Mutating an antibody Fv against a DUF3263 protein

The target is a DUF3263 domain-containing protein from Cytophagales: MVVSKNIEQSLRERLAQTEGGIKAAAALGGISERAAQKIMRFENVTQPTYDAFINGLDRLELAELQRRQENERKAVSKSLVA

The starting Fv, numbered sequentially along each chain, is: VH: EVQLEQSGAELMKPGASVKISCKATGYTDPYYIEEWIKQRPGHSLEWIGEIVEFLDKIYYNEKVKGKVTFTADASSNTAYMQLSSLTSEDSAVYYCARKEDGQVYWGQGTTLTVSS VL: DIELTQSPATLSVTPGDSVSLSCRASQSVSFNLHWYQQKSHESPRLLIKYADELESGIPSRFSGSGSGTDFTLSINSVETEDFGVYFCQQDKEPPITFGGGTKLDIK

Structure prediction before any mutation:
């Protein structure tokens, strides 16, 4: 499987919104950083490897959403006390 | 090559608590996930939970909520799993495993026996 | 939770036979299905990751296939060192779950 230019740009935008980026997504997907870099360079990878990376990125984005929701909850609590 | 060494076998009484360690040696990358797995005699492997080091997140299996606590000591590269309020159902071999850079490394297992 | 059902529970074979072990998931796990071997008194050993990717250092007589809900581990020309228990494991959705295992006995 070869990642298209349009898909690669979308992945770069998603990764830019995350802490840890490619390394974190690869780790959560259970693939090597090298395999993740091949995806980002339009190199041939297997469908399972691509799906694993996307699952890792989805999980990373969920973790960041949960962190933002926790921070918003804490900020509301501080405002009510102040 | 990462190697995982777990603490030795434990013989405990019901109601007690125990802390099992898992020490990592070799090359370590901060982007790793540590898994903990339980295996009772005659049963399959059961996932207890995981530590996602680079997110500072701990995820527990719902089935072990309130039973298990994960902690870590970064200076010694050692993770800990504490089991509280022990019962005979906690008698098992416990494994730590580390997912790092697309590889999975397993500890040797720690046998816990809980008997009155 | 995603339940993994392995069959058969026990398989007795003569060295040199070829065998296939089945793992079925209660819902799709896409390619997020991995195979482990566990010998008596040892920790599990990863054989196949992502349904069909052979782990480094694993003999080429092992292979995996499938996607979604139906997966197969194949051993071509079983050797005496292959006896033990084989588990499938999914990590598509938490909690991570394992199958009940298939015990491979050498006849």
């Amino acid at each position: 499987m070869v990642v298209s230019k349009n898909i690669e740009q979308s992945l770069r935008e998603r990764l830019a919104q995350t802490e840890g980026g490619i390394k974190a997504a690869a780790a959560l997907g259970g693939i090597s950083e090298r395999a993740a870099q091949k995806i980002m360079r339009f190199e041939n990878v297997t469908q399972p490897t691509y799906d694993a990376f996307i699952n890792g990125l989805d999980r990373l984005e969920l973790a960041e959403l949960q962190r933002r929701q926790e921070n918003e909850r804490k900020a509301v609590s501080k405002s009510l006390v102040a | 090559e990462v190697q995982l060494e777990q603490s030795g076998a434990e013989l405990m009484k019901p109601g007690a608590s125990v802390k099992i360690s898992c020490k990592a040696t070799g090359y370590t990358d901060p982007y790793y996930i540590e898994e903990w797995i339980k295996q009772r005699p005659g049963h399959s492997l059961e996932w207890i939970g995981e530590i996602v080091e680079f997110l500072d997140k701990i995820y527990y299996n719902e089935k072990v909520k309130g039973k298990v606590t994960f902690t870590a000591d970064a200076s010694s590269n050692t993770a800990y799993m504490q089991l509280s309020s022990l019962t005979s159902e906690d008698s098992a071999v416990y494994y730590c495993a580390r997912k790092e850079d697309g590889q999975v490394y397993w500890g040797q297992g720690t046998t816990l026996t809980v008997s009155s | 939770d995603i339940e993994l059902t392995q069959s058969p529970a026990t398989l007795s074979v003569t060295p040199g036979d070829s065998v296939s072990l089945s793992c079925r998931a209660s819902q799709s796990v896409s390619f997020n299905l991995h195979w482990y071997q566990q010998k008596s008194h040892e920790s599990p050993r990863l054989l196949i990751k992502y349904a069909d990717e052979l782990e480094s250092g694993i003999p080429s007589r092992f292979s995996g296939s499938g996607s979604g809900t139906d997966f197969t581990l194949s051993i071509n020309s079983v050797e005496t060192e292959d006896f033990g228990v084989y588990f499938c494991q999914q990590d598509k959705e938490p909690p991570i779950t394992f199958g009940g295992g298939t015990k491979l006995d050498i006849k």

All structures and effects described here are a model's predictions, plausible but unverified by experiment.

The first round applies heavy D101N and light N32Y/K92R to the starting baseline. Heavy D101 rests against target S32 and hydrogen-bonds to the backbone of target E33, while both light residues graze target N55. With these mutations in place, predicted binding falls. Heavy N101 keeps its contacts and light Y32 bonds to the target backbone at D51 and A52, but light E53 loses its hydrogen bond to target T49. New bonds do not guarantee a gain.

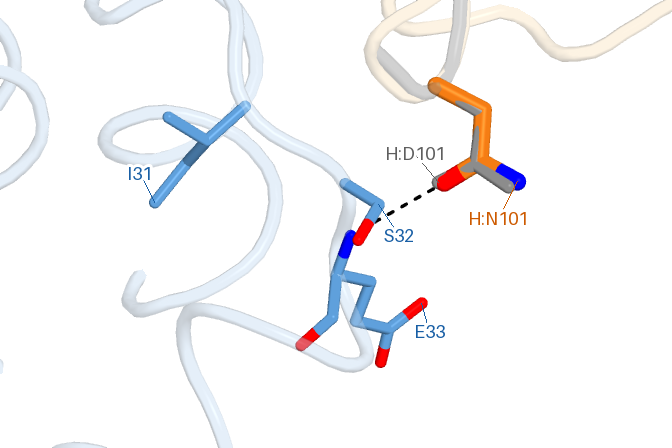
Heavy D101N beside target I31, S32 and E33, with the old side chain gray, the new one orange and the target blue. Throughout, dashed lines are the polar contacts of just the one model drawn; the text follows the consensus of the predictions, so the two can differ.

Heavy Y31R replaces a ring lying against target G20, K23 and A24. Afterward, the modelled affinity is far lower. The Fv can no longer be placed confidently, perhaps because arginine removes a flat packing surface and brings positive charge near target K23.

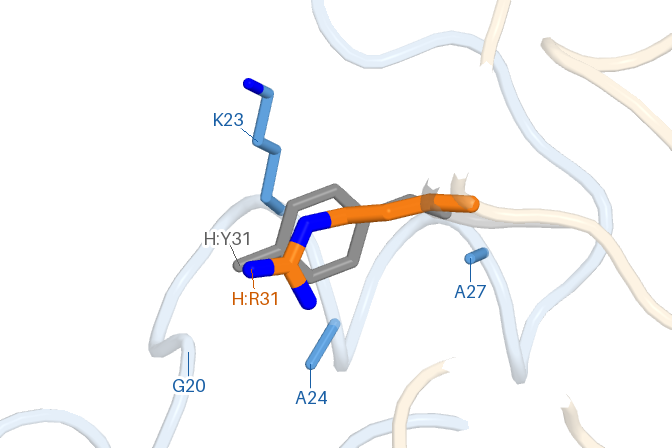
Heavy Y31R near target G20, K23, A24 and A27.

Next come heavy E50D/K57R and light N32D. Heavy E50 forms a salt bridge with target R59, heavy K57 has no stable contact, and light N32 brushes target N55. The result is likely a poorer binder than the baseline. Heavy R57 only skims the target, and the salt bridge disappears, probably because aspartate is too short.

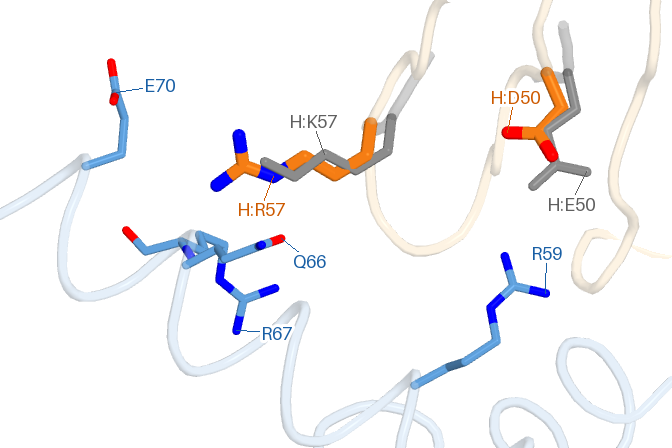
Heavy E50D/K57R with target R59, Q66, R67 and E70.

Heavy I33Y/F54Y/K57R changes that same lysine and two residues covering target L28, with heavy F54 also meeting target A24 and A27. Computed affinity turns out much lower. No reliable complex emerges, suggesting that this nonpolar patch resists extra bulk or hydroxyl groups, though no single mutation can be blamed.

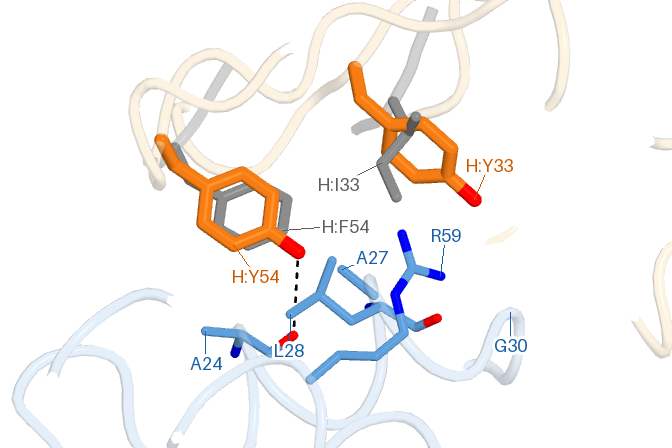
Heavy I33Y/F54Y around target A24, A27 and L28.

Light N32D now appears alone, at the fringe of target N55. With it in place, expected binding drops. That faint contact fades, although light Y50 gains packing against target I31. A charge may be harder to accommodate here than a neutral amide.

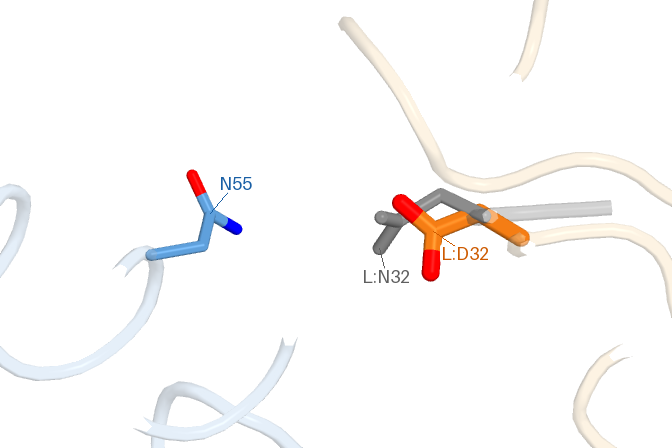
Light N32D beside target N55.

Heavy V52S alters a valine in glancing contact with target L28 and R59. After this mutation, predicted affinity is lower. Serine grazes only target L28, and the loss of nonpolar surface may outweigh a new hydrogen bond between heavy K57 and target Q66.

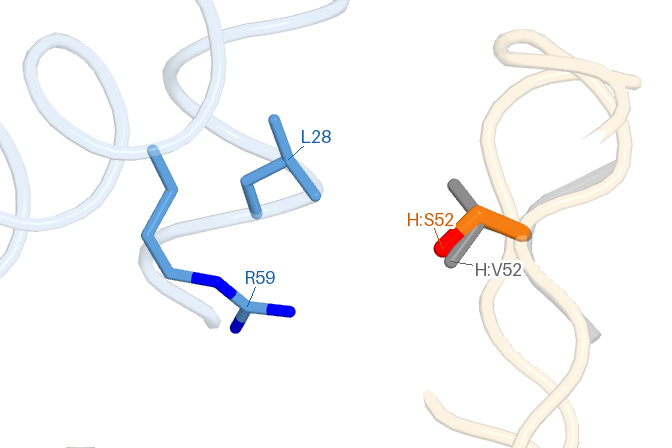
Heavy V52S with target L28 and R59.

Heavy Y31Q/D101E and light Y50G follow. Heavy Y31 covers target G20, K23 and A24, heavy D101 holds target S32 and E33, and light Y50 meets target A52 and bonds to the target's G29 backbone. The model expects weaker binding than the baseline's. Heavy Q31 bonds to the backbone of target A24, and heavy E101 pairs with target K23 but approaches the like-charged target E33. Light G50 makes little contact, and light E53 loses its bonds to target T46 and T49. Giving up two rings plausibly costs more than the new polar contacts return.

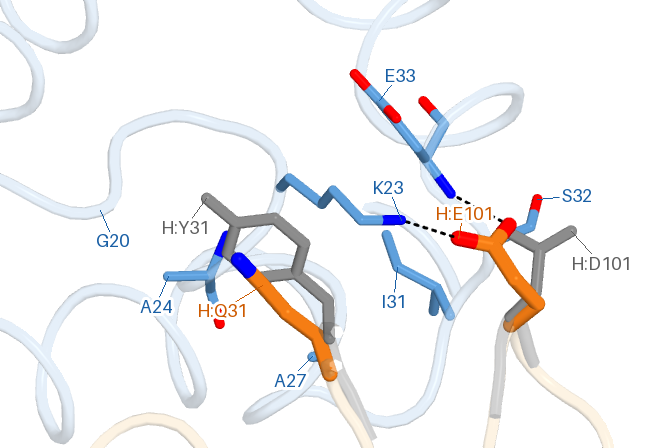
Heavy Y31Q/D101E near target K23, A24, S32 and E33.

The next round combines heavy I33V/K57L with light K92R. Heavy I33 leans on target L28, heavy K57 lacks a steady partner, and light K92 brushes target N55. Modelled affinity turns out about unchanged, so the baseline stays. Heavy V33 loosens its contact and light E53 loses its hydrogen bonds, while heavy L57 reaches target A63 and heavy V52 settles against target L28. Gains and losses appear to cancel.

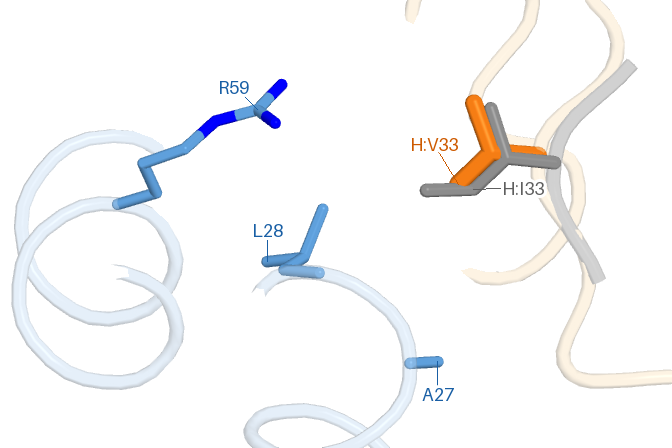
Heavy I33V with target A27, L28 and R59.

Heavy Y31R/F54I/G102R replaces both rings along the target stretch from G20 to L28, plus a glycine skimming target G30, I31 and S32. With these in place, predicted binding falls steeply. The model finds no dependable arrangement. Heavy Y31R did the same alone, so the other two cannot be judged.

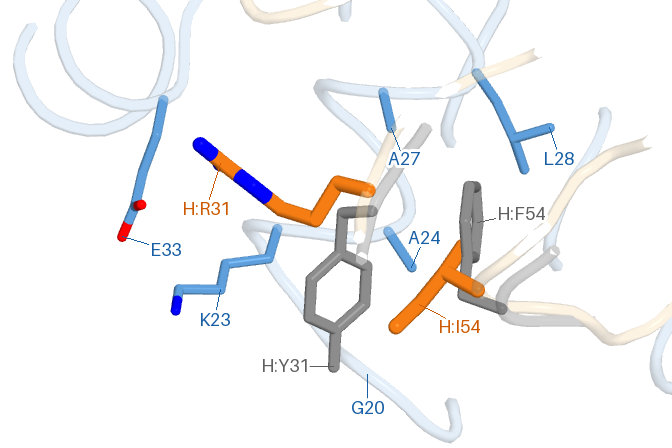
Heavy Y31R/F54I overlaid on the baseline pose, near target K23, A24, A27 and L28.

Heavy Y31Q by itself swaps the ring over target G20, K23 and A24 for an amide. Afterward, the computed affinity is far lower. The binding position becomes uncertain, which suggests that the ring anchors it. The earlier combination containing this glutamine did hold a position, so its companion mutations may have partly compensated.

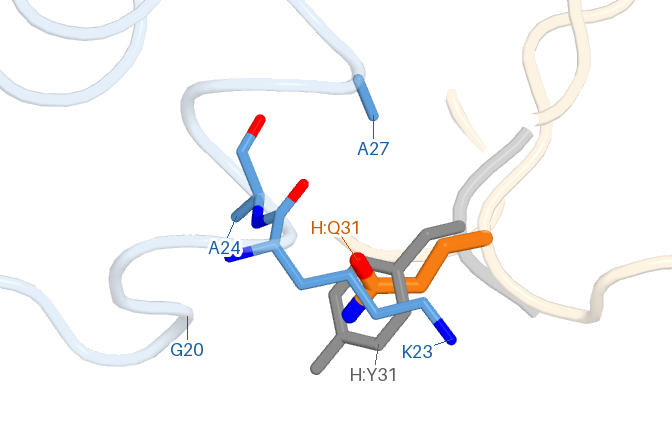
Heavy Y31Q near target G20, K23, A24 and A27.

Heavy D101N alone neutralizes the residue touching target S32 and the E33 backbone. This variant is predicted to bind less well than the baseline. Both contacts persist, so they do not explain the result, though a longer-range benefit of the negative charge is possible.

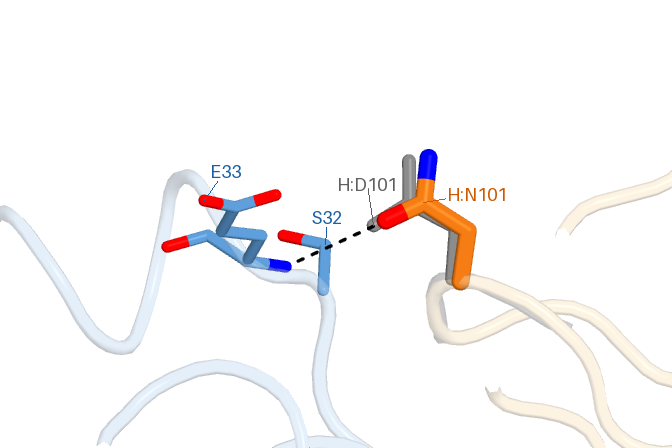
Heavy D101N beside target S32 and E33.

Light P94L replaces a CDR-L3 proline with no lasting target contact. Predicted affinity turns out higher, and this becomes the baseline. Leucine just reaches target R59, while light F31 gains packing against target Q47 and light Y50 against target I31. The benefit may come from a subtle reseating of the light chain.

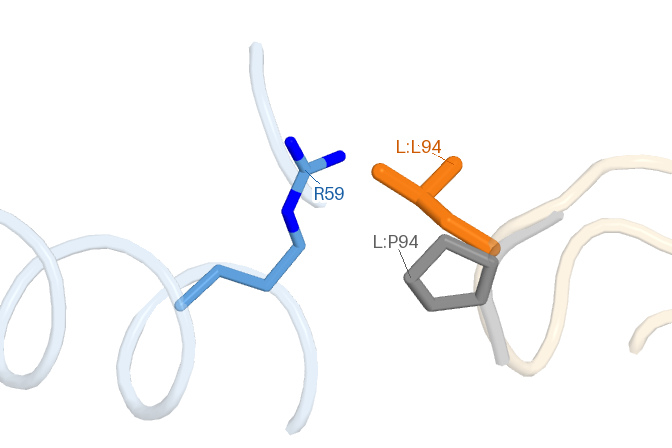
Light P94L beside target R59.

Onto that baseline go heavy Y31W and light Y50N/D91N. Heavy Y31 covers its usual patch, light Y50 contacts target I31 and A52 and bonds to the target backbone at G29 and G30, and light D91 grazes target N55. With all three in place, modelled binding rises, and they are carried forward. Tryptophan preserves the packing on target G20, K23 and A24, consistent with a preference for aromatic rings. Light N50 touches only faintly, but light N91 makes a backbone hydrogen bond with target N55 and light L94 closes onto target R59. The credit cannot be divided.

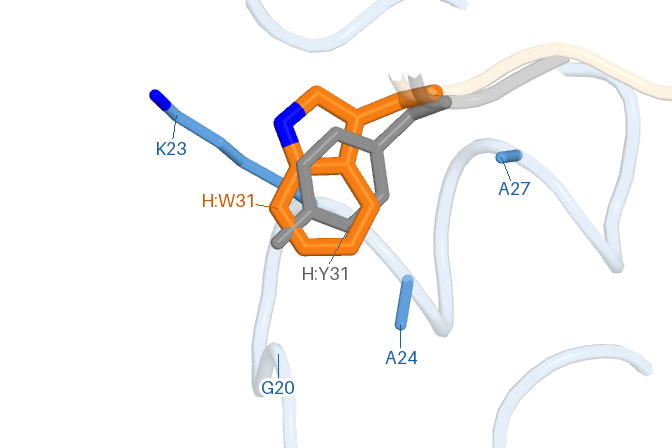
Heavy Y31W near target G20, K23, A24 and A27.

Heavy D101S and light D52P/N91Y alter, respectively, the contact with target S32 and E33, a faint touch on target P48, and the bond with target N55. After these mutations, expected affinity is about the same, and the baseline stands. Serine loses the hydrogen bond to target E33, but light P52 and Y91 nestle against target P48 and N55, and light E53 bonds to target T46 and T49. Light-chain gains seem to offset a heavy-chain loss.

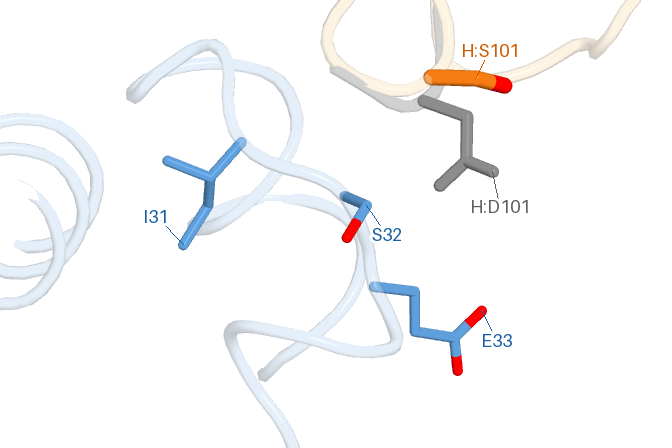
Heavy D101S beside target I31, S32 and E33.

Heavy W31Y/E34L comes with light N50L. Heavy W31 lies on target G20, K23 and A24, heavy E34 has no stable target contact, and light N50 skims target I31, P48 and A52. The prediction is a better binder, which becomes the baseline. Heavy Y31 keeps the same packing, light L50 fits against target P48 and A52, and heavy D29 gains a salt bridge with target K23, although light N91 loses its bond. Leucine plausibly suits that nonpolar spot, but heavy E34L could also contribute indirectly.

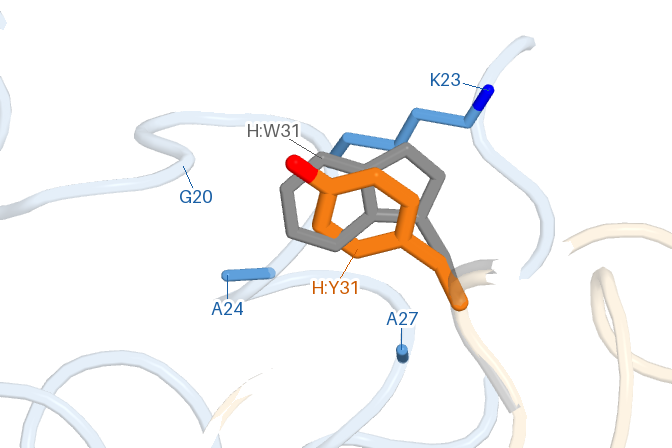
Heavy W31Y near target G20, K23, A24 and A27.

This design is the best overall, with a confidently modelled interface and far better predicted binding than the start. It carries heavy E34L and light Y50L/D91N/P94L: VH: EVQLEQSGAELMKPGASVKISCKATGYTDPYYILEWIKQRPGHSLEWIGEIVEFLDKIYYNEKVKGKVTFTADASSNTAYMQLSSLTSEDSAVYYCARKEDGQVYWGQGTTLTVSS VL: DIELTQSPATLSVTPGDSVSLSCRASQSVSFNLHWYQQKSHESPRLLIKLADELESGIPSRFSGSGSGTDFTLSINSVETEDFGVYFCQQNKELPITFGGGTKLDIK

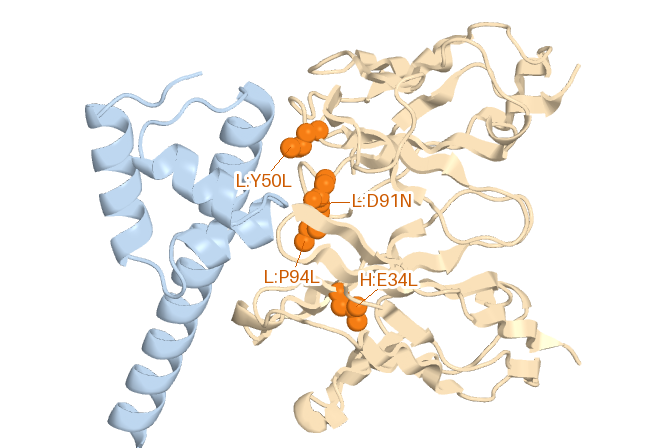
The final complex, with the target pale blue, the Fv pale orange and side chains that differ from the start as orange spheres.

Against this target, the predictions favor tyrosine or tryptophan at heavy 31 over target G20, K23 and A24, and nonpolar heavy I33, V52, F54 and L55 around target L28. They favor acidic residues beside this core: heavy D29 for target K23, the long heavy E50 for target R59, and heavy D101 for target S32 and the E33 backbone. On the light chain, the favored design sets F31 against target Q47 and P48, leucine at 50 against target P48 and A52, and leucine at 94 against target R59, with hydrogen bonds from light S30 and K92 to target D51 and N55.

The predictions disfavor arginine or glutamine at heavy 31, serine at heavy 52, asparagine at heavy 101 and aspartate at light 32. Shortening heavy E50, putting tyrosines at heavy 33 and 54, and reducing light 50 to glycine also look unfavorable, though that evidence comes only from combined mutations.